A β-sheet face poses an awkward chemical problem: it offers little enclosure, so a binder must cover exposed aromatic and aliphatic side chains while accommodating the polar groups among them. The target here was an IPTL-CTERM sorting domain-containing protein from Ottowia sp., and the binder was a helical miniprotein of 69 residues. All structures and outcomes were computed, and none was measured experimentally.

Target sequence: MQHRVGLSRTWVLGILLLLLGQAAHAQTYYYRWASAPAFTCQAGSAPGTADVVFASQPVEWNSPASGGTLMFDYITNGTVATDGPYPAPAGSGTQTFGSLLMPGGALPATFSFRLNTLVNGTLVYQSTMSATCATTTSTGTSTITSMAIAPPAAAVPTLGEWSQIVLGLALAGLGMMSLRRLRQR

Starting binder sequence: PLKTPEELREKVREIMSRYILAYFSNNPLSEEEKEEIRRELEEVLEKYAAIADPELYKILQTNISMVAD

Computed backbone of the complex, before any changes:
């Protein structure tokens, strides 16, 4: 009994740590901006607004199994417009997008084009290309921020999340009992 | 005919799926194929501008620029 209990606790913890590490290492899907292109601002169609044009640049991609899902976020002054989902076939490579126009930011305008990589509906990678138009004639080099998003191992809740699930179930149960008492009255 | 912004978003996604699928399959589109997709997106924008919300309008403009190179 003591040997089985001791080995079981150590073995379980070791397996859990290995599973967490394996999940993190299995995250290889991405669509990402390969470099920081130049940007040029121009007058928007409405007064006090600008458009941005990002120069042509490559996107690196890796979708090793049955393909990932790509979603675009077009972000203007913090307001997000999302396009997609776009399933892509399995594969990898580098492909060049042409120049990209993002319209109509109120000055001073910040523009971001974010590539979201999802696997089975779970966000696993983000790559954001950003520029700021202080004026309608601003130019510069965009900023690229790319980040792998490693979900918890197989979406296993943390100890804190387990406590929240248990609390939610307890509150639901208390609510059901309260309703029963009201009906009895 | 398309009546809601959600239906319009679905139409835009359908058109753009052809571009995205080809682009990330290492099978580049010809200039003629890209022009056709660009023209389809521009037609959608022109025909359905009245039901496009501001966010969808921005999505269409950016997608047209993406395809047009």
């Amino acid at each position: 009994m003591q040997h089985r209990v001791g080995l079981s606790r150590t073995w379980v913890l070791g397996i859990l740590l290995l599973l967490l590490g394996q999940a993190a290492h299995a995250q290889t899907y991405y669509y990402r901006w390969a470099s920081a292109p130049a940007f040029t601002c121009q007058a928007g169609s409405a007064p006090g607004t600008a458009d941005v044009v990002f120069a042509s640049q490559p996107v690196e991609w890796n979708s090793p199994a049955s393909g990932g899902t790509l979603m675009f976020d077009y972000i203007t002054n913090g307001t997000v417009a999302t396009d997609g989902p776009y399933p892509a076939p399995a594969g990898s490579g580098t492909q060049t997008f042409g120049s990209l126009l993002m319209p109509g930011g109120a000055l001073p305008a910040t523009f971001s084009f974010r590539l979201n990589t999802l696997v089975n509906g779970t966000l696993v990678y983000q790559s954001t290309m950003s520029a700021t138009c202080a004026t309608t004639t601003s130019t510069g080099t965009s900023t690229i921020t790319s980040m792998a998003i490693a979900p918890p191992a197989a979406a296993v809740p943390t100890l804190g999340e387990w406590s929240q699930i248990v609390l939610g179930l307890a509150l639901a149960g208390l609510g059901m009992m309260s309703l029963r008492r009201l009906r009895q009255r | 005919p398309l009546k809601t912004p959600e239906e319009l978003r679905e139409k835009v996604r359908e058109i753009m799926s052809r571009y995205i699928l080809a682009y990330f399959s290492n099978n580049p589109l010809s200039e003629e194929e890209k022009e056709e997709i660009r023209r389809e997106l521009e037609e959608v924008l022109e025909k359905y501008a009245a039901i496009a919300d501001p966010e969808l309008y921005k999505i269409l403009q950016t997608n047209i620029s993406m395809v047009a190179d």

Each design introduced replacements into the running best, initially the starting binder. Residues belong to the binder unless assigned to the target.

The first design was M16Y/Y23Q/D69R. M16 had rested on target Y86, Y23 on target Q95, T96 and F97, with backbone hydrogen bonds to the latter two, and D69 on target G98. Predicted binding weakened greatly. Y16 added target F72 and R69 shifted to target V53, but Q23 kept only target F97, suggesting that losing the ring was costly.

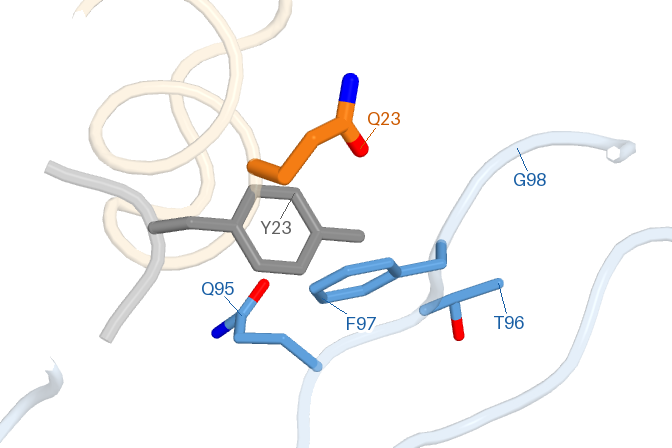
Y23Q beside target Q95, T96 and F97, with the old side chain gray, the new one orange and target residues blue. The close-ups each come from a single predicted structure, whose polar contacts are dashed; the text counts only contacts that most of the models share.

In Y23N/T62V/N63K, the same tyrosine changed along with two residues of helix 3. T62 had touched target Y74 and bonded to the target's L101 backbone, while N63 had hydrogen-bonded to target Y74 and D83. Modelled binding fell steeply. V62 gained nonpolar contacts and K63 formed a salt bridge with target D83, but N23 only grazed its strand. The lost ring and the missing bond to target Y74 were both plausible causes.

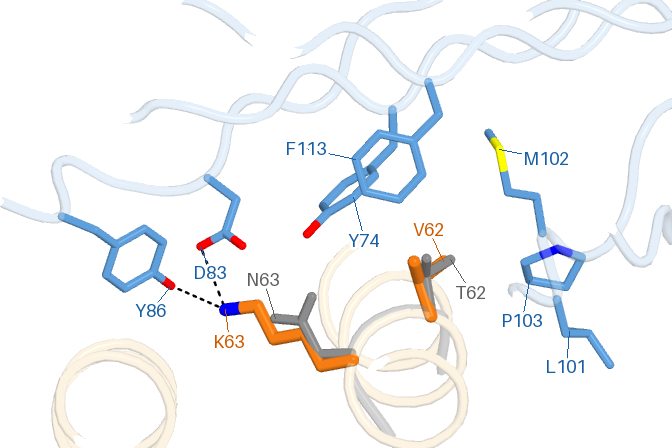
T62V and N63K near target Y74, D83 and M102.

S17E/K58Q altered a serine that skimmed target Y86 and a lysine that met target P103 and the G104 backbone. The pair was predicted to be roughly neutral. E17 reached target Y86 and P87, and Q58 hydrogen-bonded to target T76, so the charge at 58 appeared dispensable.

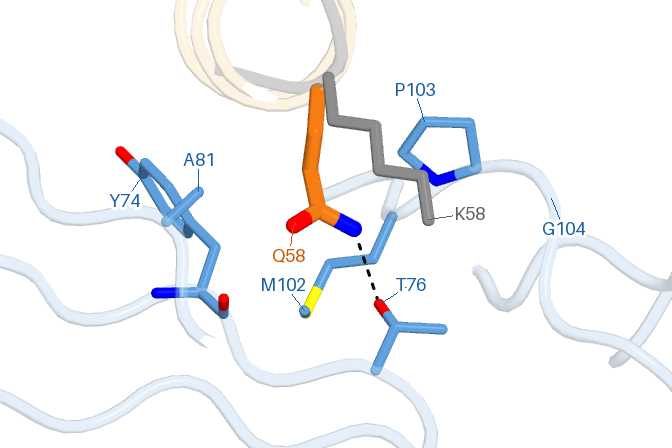
K58Q near target T76, P103 and G104.

F24V/E55L/K58Y followed. F24 had nestled among target Y31, V59, W61, L70 and F97, E55 had touched target A81, and K58 had lain against target P103. Interaction was expected to be strongly disfavoured, and the binder could not be placed reliably. Valine was probably too small for that hydrophobic cluster, although the replacements could not be separated.

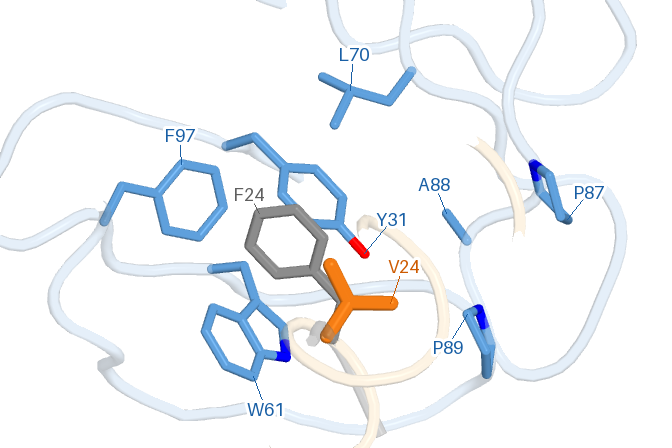
F24V beside target Y31, W61 and L70.

Y19I/Y23M/F24L replaced Y19, which brushed target F97, together with the rings lying on the target's Q95–F97 strand and against target W61. Computed binding weakened severely, again without a trustworthy arrangement of the complex. All three residues remained hydrophobic, which suggested that aromatic size and shape mattered too.

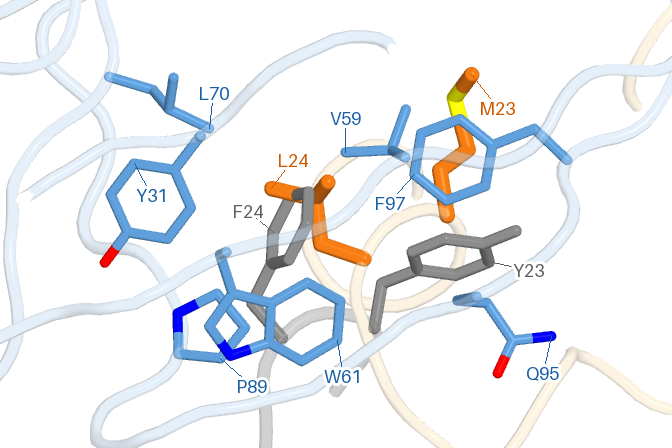
F24L and Y23M near target W61, L70 and F97.

In R13K/M66E, the arginine had lain along target G84, P85 and Y86, bonding to the backbone, and the methionine had contacted target F72, F97, L100 and F113. Binding dropped sharply in the model, which gave no dependable placement. Burying a carboxylate among those nonpolar side chains would be expensive, though lysine may have contributed.

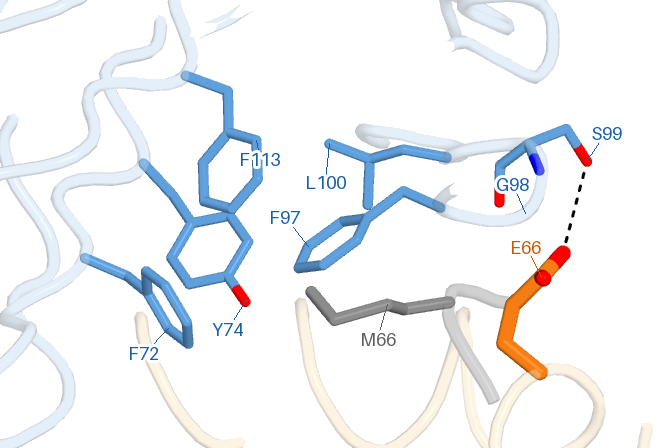
M66E among target F72, F97, L100 and F113.

L21A/Y23F/E55L changed residues touching target P89, the target's Q95–F97 strand and target A81, respectively. The combination was predicted to favour binding and became the running best. F23 preserved the packing without tyrosine's hydrogen bonds, A21 largely withdrew from target P89, and L55 offered target A81 a nonpolar partner. The hydroxyl at 23 thus seemed unnecessary, but no single replacement could be credited.

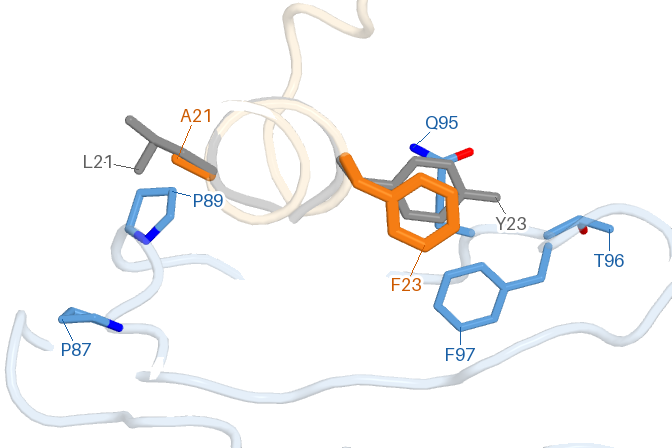
Y23F and L21A near target P89, Q95 and F97.

On this background came R13I/I59V/M66F. R13 had touched target G84 and Y86, I59 target Y74, A81 and D83, and M66 its nonpolar pocket. The modelled interaction was heavily disfavoured. I13 and V59 kept their partners, whereas F66 lost target F72 and F113, perhaps because a rigid ring could not follow methionine's path.

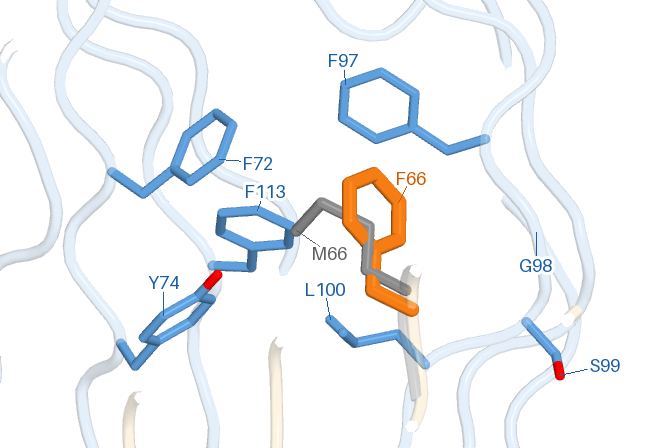
M66F near target F72, F97 and F113.

R9K/F23Q replaced an arginine at the fringe of target T82 and the ring covering target Q95, T96 and F97. Predicted binding weakened. K9 made no persistent contact, and Q23 retained only a backbone hydrogen bond with target Q95, apparently a poor exchange for aromatic packing.

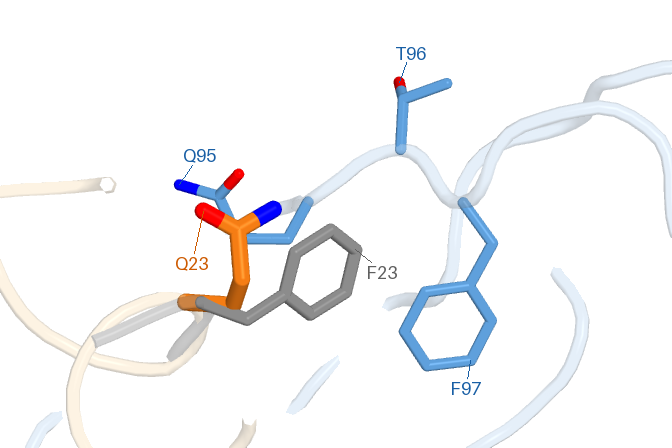
F23Q beside target Q95, T96 and F97.

In I20V/T62V, the isoleucine had sat against target F72 and Y86, and the threonine had touched target Y74 and bonded to the target's L101 backbone. Computed binding rose, and both replacements were carried forward. V20 kept its partners, while V62 traded the hydrogen bond for contact with target M102. Nearby, M66 gained target Y74, K58 bonded to target T76, and R9 to the target's T82 backbone. Exchanging a hydroxyl for a methyl plausibly suited this nonpolar patch, implying that the earlier setback involving T62V arose from its companions.

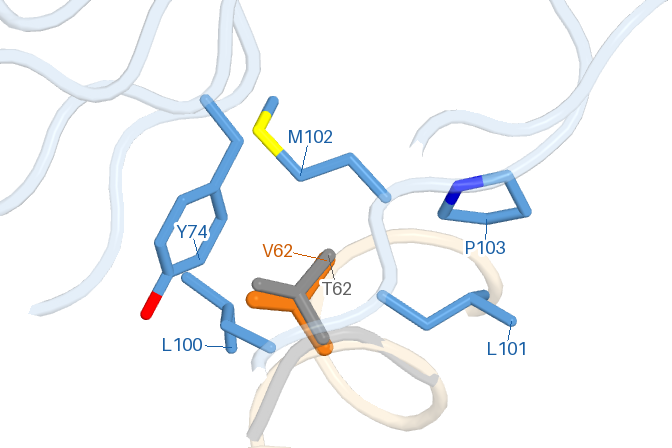
T62V near target Y74, L101 and M102.

R13I/V20L/F23Q involved R13, now bonded to the target's P85 backbone, V20 against target F72 and Y86, and F23 on its strand. The set was predicted to disfavour binding markedly. L20 kept the same neighbours, but I13 could not make the hydrogen bond and Q23 scarcely reached the strand; either loss might have been responsible.

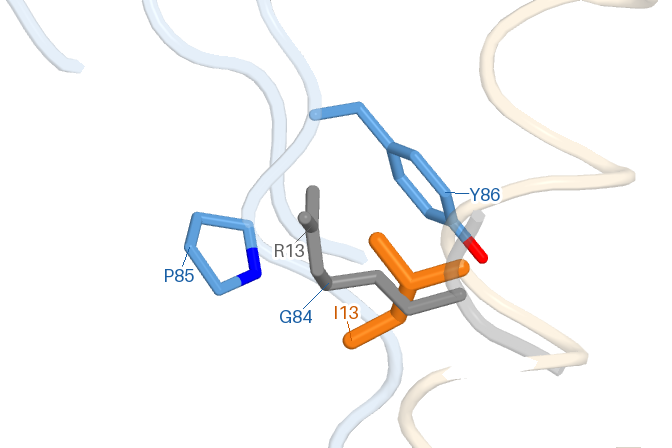
R13I beside target G84, P85 and Y86.

R9K/N63Q exchanged two hydrogen-bonding residues, the first tied to the target's T82 backbone and the second to target Y74 and D83. The expected interaction was much poorer. K9 had no stable partner, and Q63 held only target D83. These chemically conservative changes probably disturbed a precise geometry.

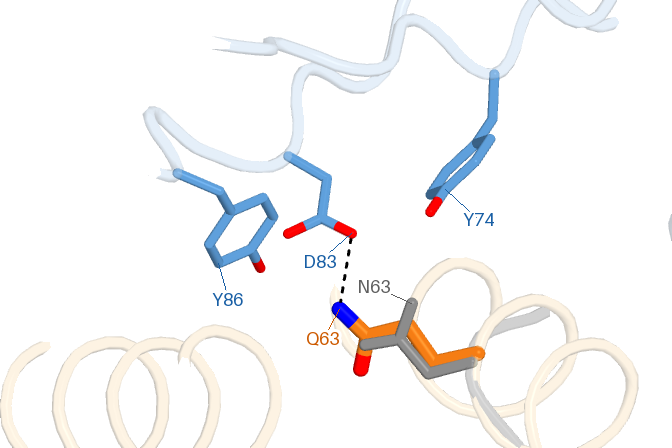
N63Q near target Y74 and D83.

In Q61F/M66V/D69H, Q61 had touched target P103, M66 had occupied its pocket, and D69 had met target G98 and bonded to the target's S99 backbone. Modelled binding weakened. F61 added target L101, but V66 fell short of target F72 and Y74 and H69 lost steady contact, losses that presumably outweighed the gain.

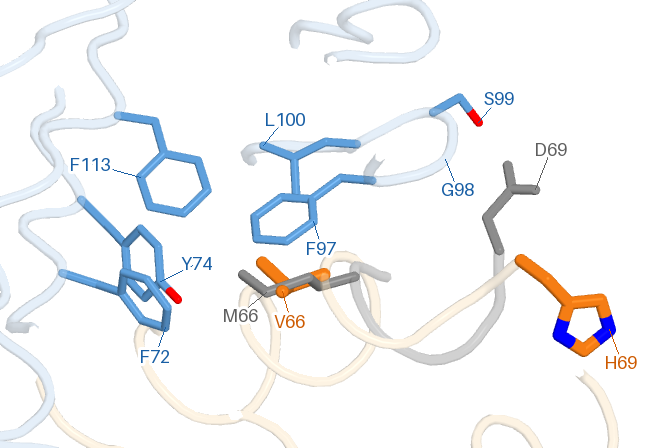
M66V and D69H near target F72, Y74 and S99.

M16F/F23Q/Q61T changed residues resting on target Y86, the target's Q95–F97 strand and target P103, respectively. Binding declined steeply in the model. T61 kept its partner, and Q23 bonded to the target's T96 backbone but packed only against target F97. F16 reached target F72 as M66 lost it and target Y74, so crowding may have compounded the missing ring.

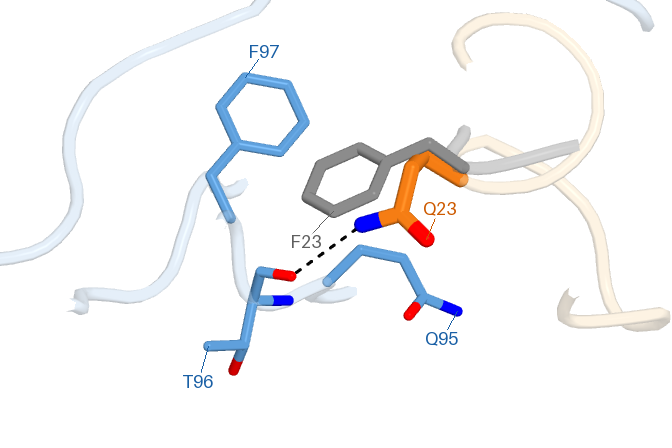
F23Q against target Q95, T96 and F97.

S17K/N26Q concerned residues that lightly touched target Y86 and S92, respectively. The predicted effect was approximately neutral. K17 settled against target Y86 and Q26 made no lasting contact, consistent with both positions being peripheral.

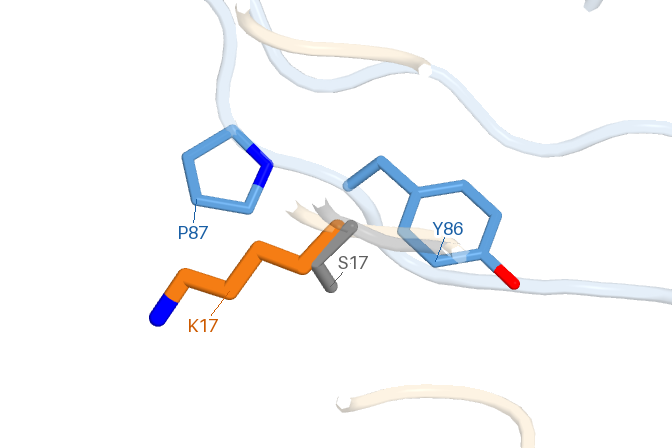
S17K beside target Y86 and P87.

M16F/F23Q/S25G again replaced the residues on target Y86 and the Q95–F97 strand, with a serine that skirted target W61 and P89. The computed interaction was disfavoured. G25 remained marginal, Q23 held only target F97, and M66 again gave way as F16 met target F72, supporting the same interpretation. The contacts did not clearly explain why the loss was smaller than with Q61T.

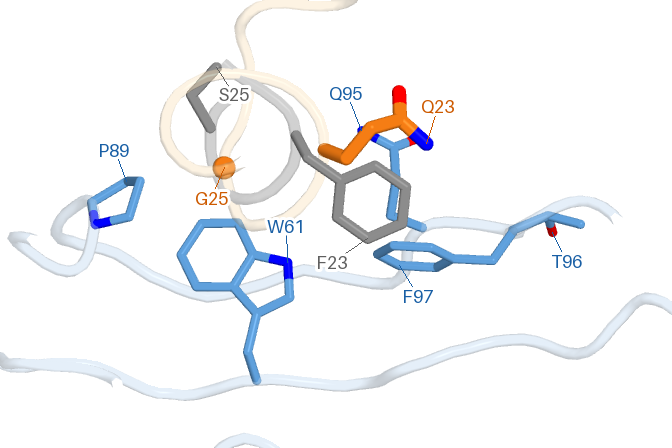
F23Q and S25G near target W61, P89 and F97.

V20W/I59W/N63Y enlarged V20, against target F72 and Y86, I59, on target Y74, A81 and D83, and N63, bonded to target Y74 and D83. Predicted binding weakened greatly. W59 spread across more of the sheet and Y63 still bonded to target D83, but the bonds to target Y74, T76 and T82 disappeared. The added bulk probably disrupted the fit.

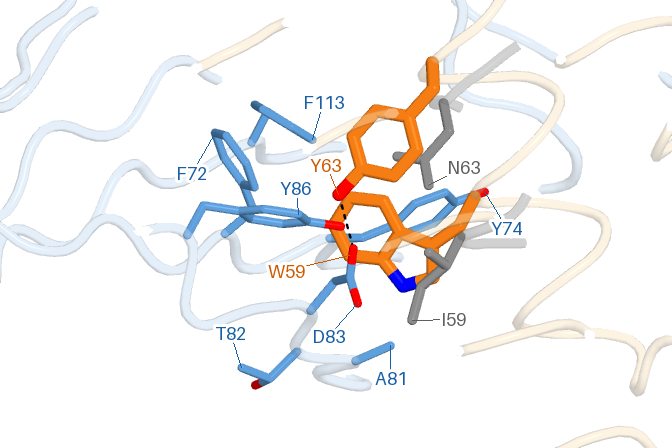
I59W and N63Y near target F72, Y74 and D83.

In A21I/L55M, the alanine had hardly met target P89 and the leucine had rested on target A81. Modelled binding stayed about level. I21 remained marginal and M55 kept the same partner, suggesting tolerance at both positions.

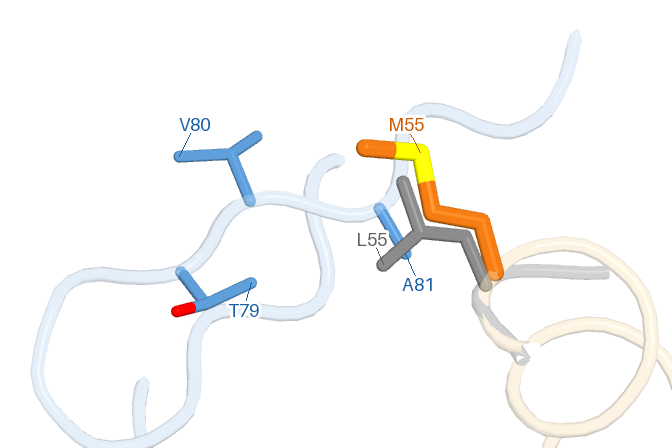
L55M beside target T79, V80 and A81.

The best design overall was therefore I20V/L21A/Y23F/E55L/T62V, which had a confidently modelled interface and better predicted binding than the starting binder.

Final binder sequence: PLKTPEELREKVREIMSRYVAAFFSNNPLSEEEKEEIRRELEEVLEKYAAIADPLLYKILQVNISMVAD

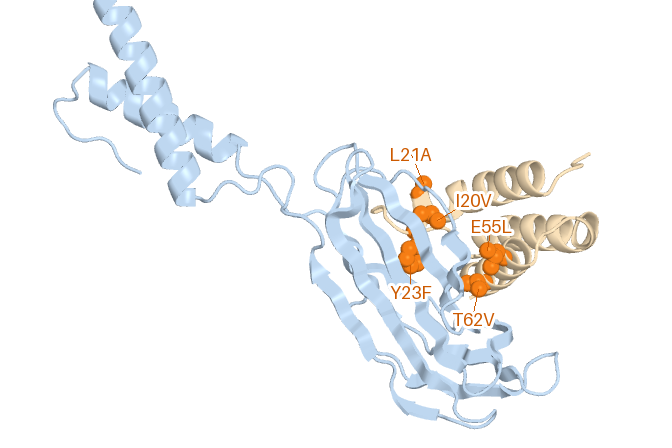
The final complex, with the target pale blue, the binder pale orange and side chains differing from the start as orange spheres.

Because replacements always came in groups, preferences at individual positions remained inferences. The predictions favoured an aromatic ring at 23 over the target's Q95–F97 strand, phenylalanine at 24 against target Y31, V59, W61 and L70, and flexible methionine at 66 among target F72, Y74, F97, L100 and F113. Around these they favoured methionine at 16, valine at 20 and 62, and isoleucine at 59. The preferred polar contacts were asparagine at 63, bridging target Y74 and D83, arginines at 9 and 13 along the target's T82–P85 backbone, and aspartate at 69 beside target S99. Positions 17, 21, 26, 55 and 58 appeared more permissive. The predictions argued against removing either central ring, burying charge at 66, lengthening the side chain at 63, and crowding target F72 with large aromatics, even where these made additional contacts.